Mutations in a minibinder against a Pucciniales thioesterase domain-containing protein

The target was a thioesterase domain-containing protein from Pucciniales, possibly a single domain of it.

Target sequence: MKILSARPDGLIHARLPITNHNLNRLGSVHGGLISSIIDTCGSLSLSAKGLWMTGVSTDIHVSYLRPAGKEGSSIDIEAKVESMGKTLAYTSVFLRDPVTGKLLARGSHTKFIAPSVGHSMNVKFDETGENIIEGKMPNDVDIKN

Starting binder sequence: DDYDDDDEFEFLKFRLILIFEILADLRKNPDDPSDLSPYQRVRILYGLYQMLEEAKEVLEKNDDVFEYLYHFAISALYQ

Co-folded model of the target and the binder:
Amino acid sequence: MKILSARPDGLIHARLPITNHNLNRLGSVHGGLISSIIDTCGSLSLSAKGLWMTGVSTDIHVSYLRPAGKEGSSIDIEAKVESMGKTLAYTSVFLRDPVTGKLLARGSHTKFIAPSVGHSMNVKFDETGENIIEGKMPNDVDIKN
Amino acid sequence: DDYDDDDEFEFLKFRLILIFEILADLRKNPDDPSDLSPYQRVRILYGLYQMLEEAKEVLEKNDDVFEYLYHFAISALYQ
């Protein structure tokens, strides 16, 4: 899977190329893989927004709307932060056919972020998302491992 | 566990494969197009790292797989 873009407001675009390893016995993408995409990309939207620790998943809801993909095609993924407070963050993830634009699956992902809000590695962006107003990027701070 | 452990293992397996594939792509293409700023690239890498740490407790039966993916993720951060 390739991350195509990540914005400071938490908007993530990604693409998954489909191989036979992604397919169930019916020739569609595994429901477990779709759930994993929603979990991973929802968490990445919080990382893009500047949160170092993306918290603990408290709820993931998945709607399987259409058969997802086939070998040799791709899935387009959009993840975004719907809201982020001091305790909870709400993310949405959408999986689309790259040719037709039709929605294949969608999910909501709720994260418990209370332990993460005050983390020393967090970054806060201005309203434009182009400037850091609090914190430093990890390049300025060593990771012990 | 009340549920089929194989279903949880398959979800975790797919999650780790996704994390690994993203890390591998980011490492292969260090001069990839401007759609990822240096700041956003680092944030994505550390987000993936944090998700690997969360997965560690679930993978205790498969420590060798986790250790491989963990070292690969760390290497991708310091490329």

All structures were modeled, and every effect on binding is a prediction drawn from them rather than a measurement.

The first design changed the binder's first helix, F to E at position 11 and L to D at position 18, and scored below the starting sequence, which remained the reference. F11 had lain against target S35, S36 and D39, and L18 against target M1, L33, S36 and I37. No reliable complex emerged, plausibly because carboxylates suited neither the neighborhood of D39 nor the largely nonpolar patch.

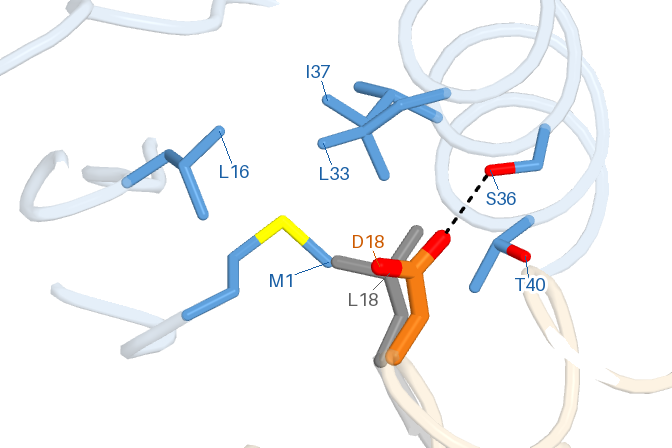
L to D at position 18 near target M1, L33, S36 and I37, with the old side chain gray, the new one orange and target residues blue. Throughout, dashed lines are the polar contacts of just the one model drawn; the description keeps to bonds found in a majority of the models.

Mutating E to Y at position 21 and M to Y at position 51 was predicted to be deleterious. Binder E21 had hydrogen-bonded to the backbone of target M1, while M51, in the second helix, had rested on target T40, S43 and L44. The mutant could not be placed with confidence; either bulky ring might have been responsible.

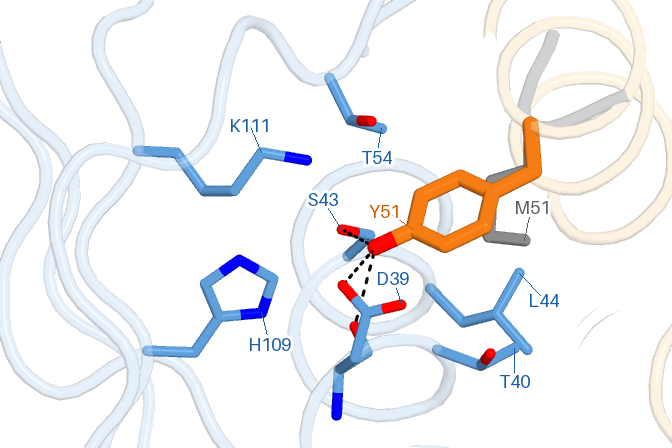
M to Y at position 51, near target T40, S43 and L44.

F to H at position 14, in the first helix, was predicted to be neutral and was not adopted. Histidine kept the contacts with target H30 and L33 and added G32, suggesting that a more polar ring could serve here.

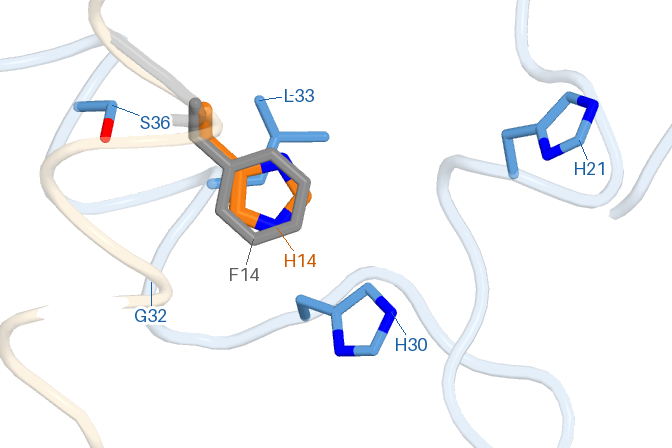
F to H at position 14, near target H30, G32 and L33.

With Y to E at position 46, in the second helix, the design scored about level with the reference, which was retained. Glutamate still met target W52 but lost P138 and I143. Those contacts may have mattered little, or new hydrogen bonds from binder R15 and R43 may have compensated.

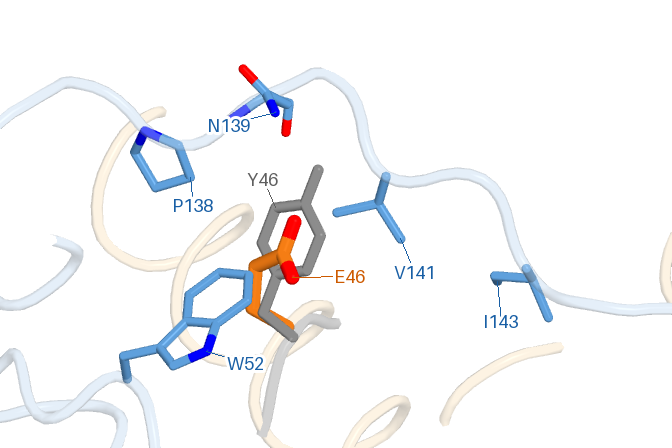
Y to E at position 46, near target W52, P138 and I143.

Combining I to N at position 44 with Y to H at position 78 gave a much poorer predicted binder, with no dependable binding mode. Binder I44 had sat among target A6, L44 and A48, whereas Y78, in the third helix, had made no steady contact. Placing a polar amide among nonpolar groups was the likelier cause.

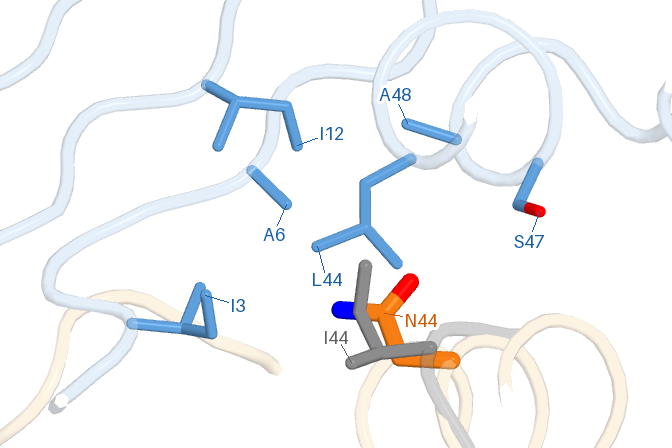
I to N at position 44, near target A6, L44 and A48.

The pairing of I to M at position 22 and Y to K at position 39 was expected to help, and became the reference. In the first helix, the longer methionine kept target M1 and I3 and also reached L44. In the second, lysine kept target I132, exchanged M137 for F125 and hydrogen-bonded to the E130 backbone. Either mutation could have supplied the gain.

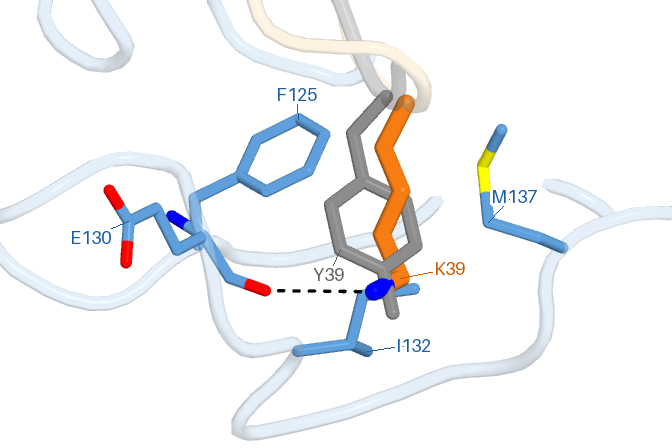
Y to K at position 39, near target F125, E130, I132 and M137.

A design carrying F to L at position 14 and L to D at position 18 scored far below the new reference and yielded no trustworthy complex. The lost ring had covered target H30 and L33, but suspicion fell mainly on aspartate, which again put a charge against target M1, L33 and I37.

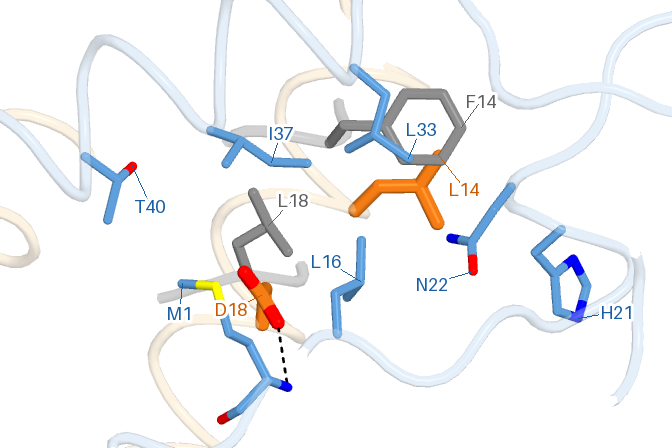
L to D at position 18 and F to L at position 14, near target M1, N22, L33 and I37.

Changing E to F at position 21 and M to K at position 22 was expected to hurt badly. The binder's placement became uncertain. Phenylalanine could not reproduce the side-chain hydrogen bond to target M1, and lysine brought a charge to where methionine had met target M1, I3 and L44.

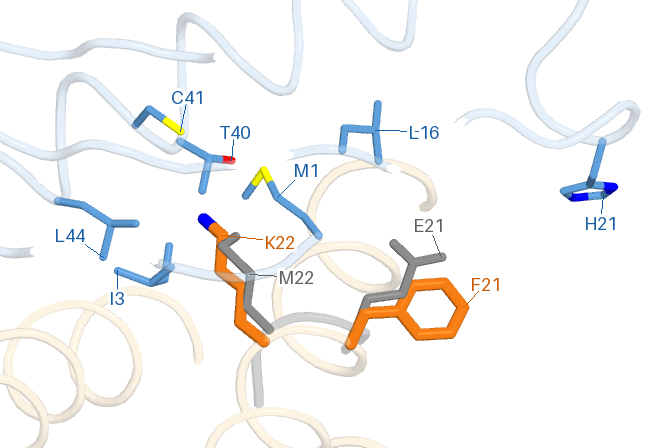
M to K at position 22 and E to F at position 21, near target M1, I3 and L44.

R to F at position 43, in the second helix, was predicted to be beneficial and was carried forward. Arginine had hydrogen-bonded to the backbone of target M121 and touched V123 and F125. Phenylalanine gave up that bond, kept both neighbors and added target G50, L51, W52 and M137. This largely hydrophobic pocket apparently preferred a nonpolar ring to a charged group.

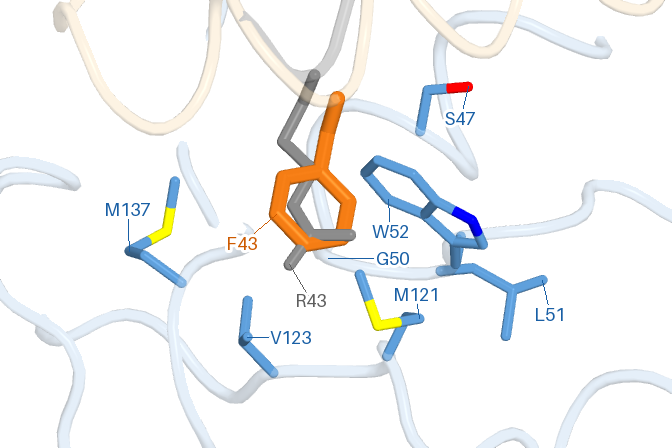
R to F at position 43, near target G50, L51, W52, V123 and M137.

Together, L to K at position 18 and L to F at loop position 36 were predicted to be strongly deleterious. Lysine retained leucine's neighbors, and phenylalanine extended from target A6 to I3 and S5, but binder F11 and R15 lost backbone hydrogen bonds to target S36. The cost of burying a charge probably outweighed any added contact.

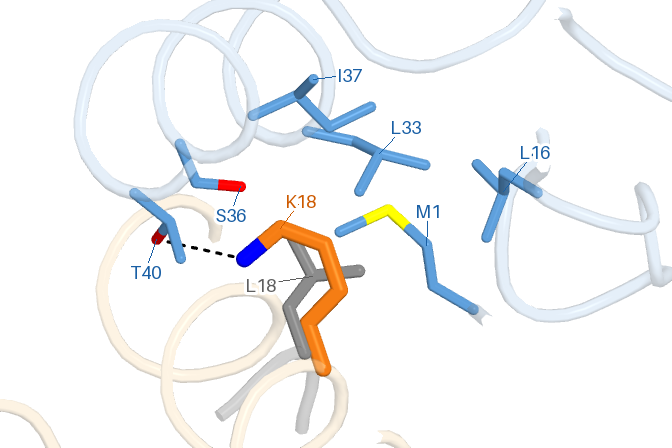
L to K at position 18, near target M1, L33, S36 and I37.

The design with F to Y at position 14 and M to V at position 22 was a poorer predicted binder. Tyrosine preserved the ring's contacts and added a hydrogen bond to the backbone of target H21. The shorter valine no longer reached target L44, and binder D25 lost its packing against target K2.

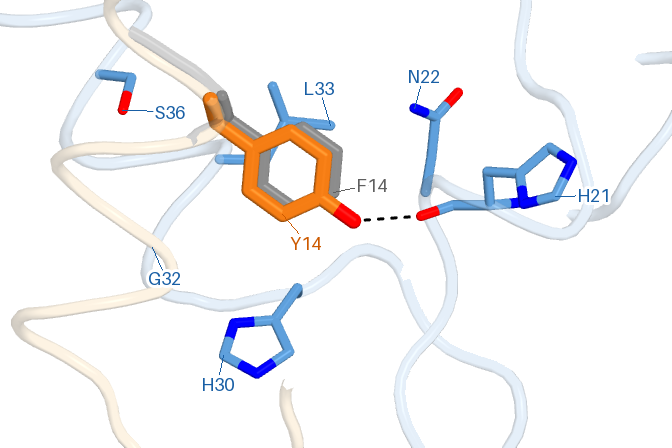
F to Y at position 14, near target H21, N22, H30 and L33.

When F to Y at position 14 was instead paired with Q to N at position 50, little change in binding was expected, and the reference stood. Tyrosine again bonded to target H21, and asparagine preserved glutamine's hydrogen bond to the target W52 backbone, although binder K39 and Q40 lost bonds. This pointed to valine as the likely liability in the preceding design.

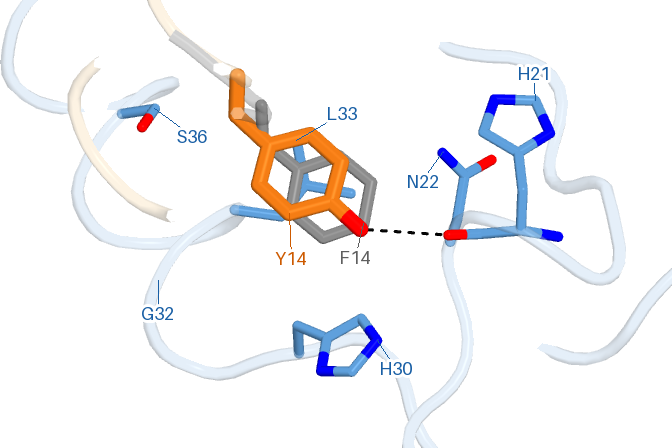
F to Y at position 14, shown with target H21, H30 and L33.

Introducing M to Q at position 22 with F to H at position 43 produced a far poorer predicted binder. Glutamine gained a hydrogen bond to the target M1 backbone but lost L44, and histidine lost target L51 and M137. Both mutations made hydrophobic contacts more polar, and their effects could not be separated.

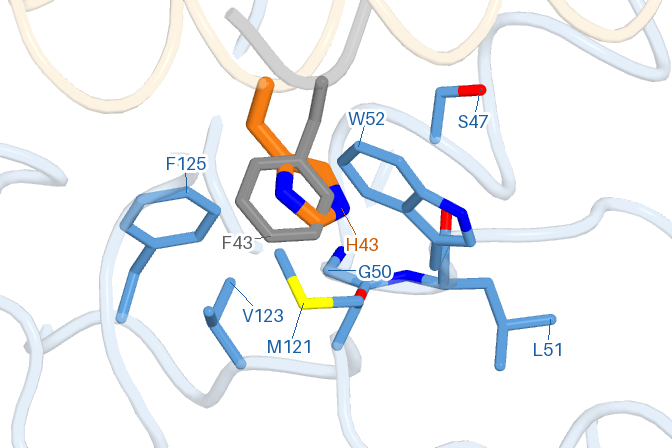
F to H at position 43, near target G50, L51, W52, V123 and F125.

On its own, M to G at position 22 scored below the reference. Glycine only grazed target M1 and left I3 and L44, and it may also have weakened the helix. New contacts from binder loop residues D35 and L36 evidently did not make up for the missing side chain.

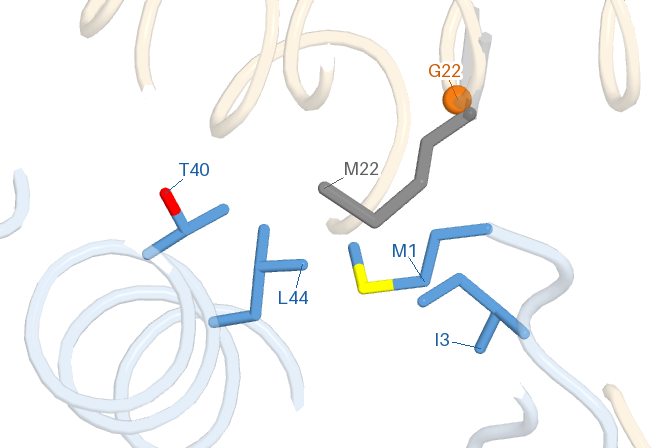
M to G at position 22, near target M1, I3 and L44.

Two second-helix mutations, Q to R at position 40 and Q to Y at position 50, were jointly predicted to be neutral and were set aside. Arginine stayed beside target P8, F125 and G129, trading hydrogen bonds to the R7 and A48 backbones for one to A6. Tyrosine lost the bond to target W52 but spread from M53 to T54 and G55. Gains and losses may have cancelled.

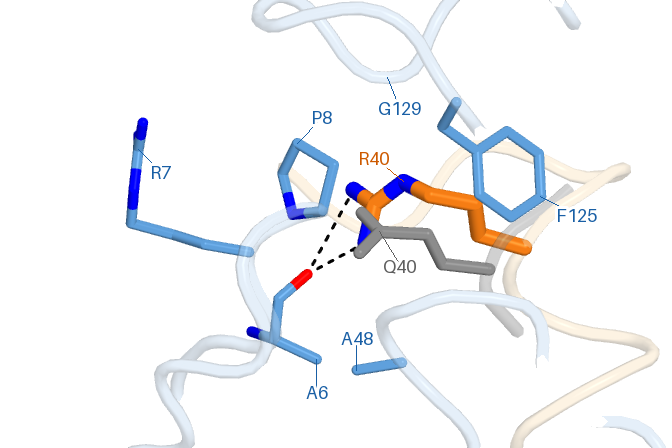
Q to R at position 40, near target A6, R7, P8, F125 and G129.

Y to Q at position 49, also in the second helix, was expected neither to help nor to hurt, and was not kept. Tyrosine had lacked a steady partner. Glutamine touched target I143, but binder V42 lost its own contact with that residue, perhaps leaving little net gain.

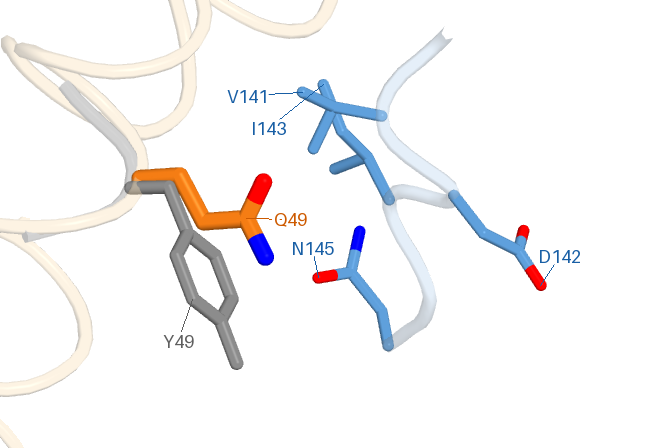
Y to Q at position 49, near target I143.

F to H at position 11, with K to Y at position 39, scored about the same as the reference, which stayed in place. Histidine kept phenylalanine's contacts and added hydrogen bonds to target S35 and D39. The restored tyrosine lost the bond to target E130 but gained F125 and P138. Both sites appeared to accept more than one chemistry.

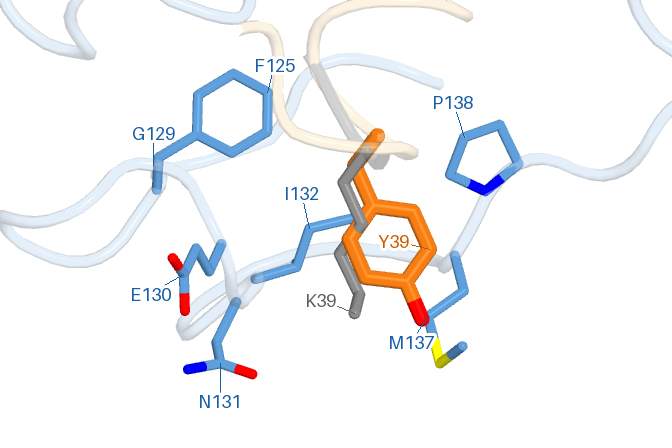
K to Y at position 39, near target F125, E130, I132, M137 and P138.

Substituting L to K at position 26 and L to S at position 48 was predicted to be highly deleterious, and left no well-defined complex. Binder L26 had only brushed target I3, and L48 had touched target L44. Such sparse contacts hardly explained the loss; the leucines may also have supported the binder's own fold.

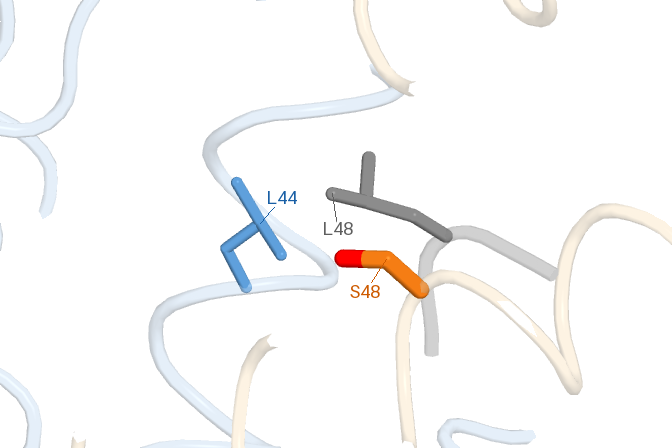
L to S at position 48, near target L44.

The combination of D to Q at position 25 and Y to H at position 46 scored above the reference and replaced it. In the first helix, glutamine gave up a salt bridge with target K2 but remained against it and hydrogen-bonded to the I3 backbone. Histidine kept tyrosine's contact with target W52 and added hydrogen bonds to it, including to its backbone. These bonds plausibly explained the gain, though neither mutation was tested alone.

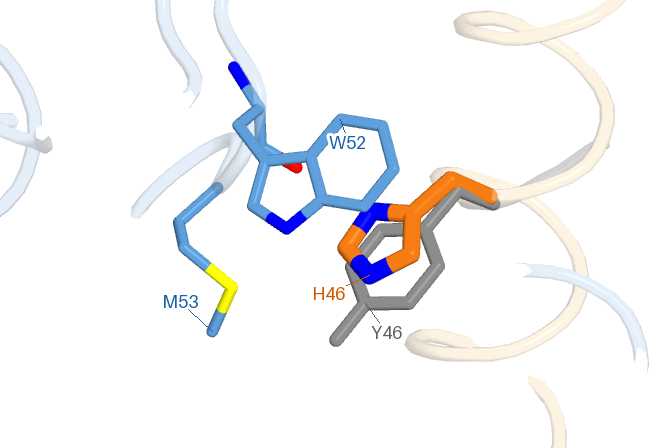
Y to H at position 46, near target W52 and M53.

This design was the best overall, a far better predicted binder than the starting sequence, with a confidently modeled interface. It carried M22, Q25, K39, F43 and H46.

Final binder sequence: DDYDDDDEFEFLKFRLILIFEMLAQLRKNPDDPSDLSPKQRVFILHGLYQMLEEAKEVLEKNDDVFEYLYHFAISALYQ

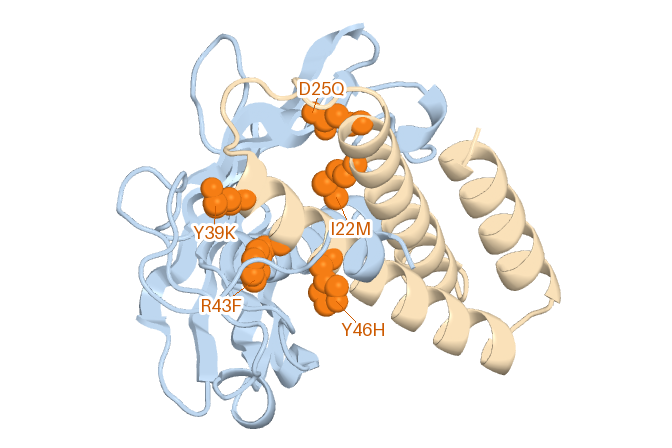
The final complex, with the target pale blue, the binder pale orange and side chains that differ from the start as orange spheres.

The predictions favored a hydrophobic center with hydrogen bonds around it. The clearest preferences were phenylalanine at binder position 43, against target L51, W52, V123, F125 and M137, and a long nonpolar side chain at position 22, spanning target M1, I3 and L44. Paired mutations also argued for keeping binder L18, I44, L48 and M51, along with E21 and L26.

Around this center, the models favored Q25 together with H46, bonding to target I3 and W52. Binder positions 11 and 14 tolerated polar rings, and positions 39, 40, 49 and 50 accepted the alternatives tried. The predictions argued against charge at binder position 18, short or polar residues at 22, and polar replacements at 43, 44 and 48, although most of that evidence came from double mutants.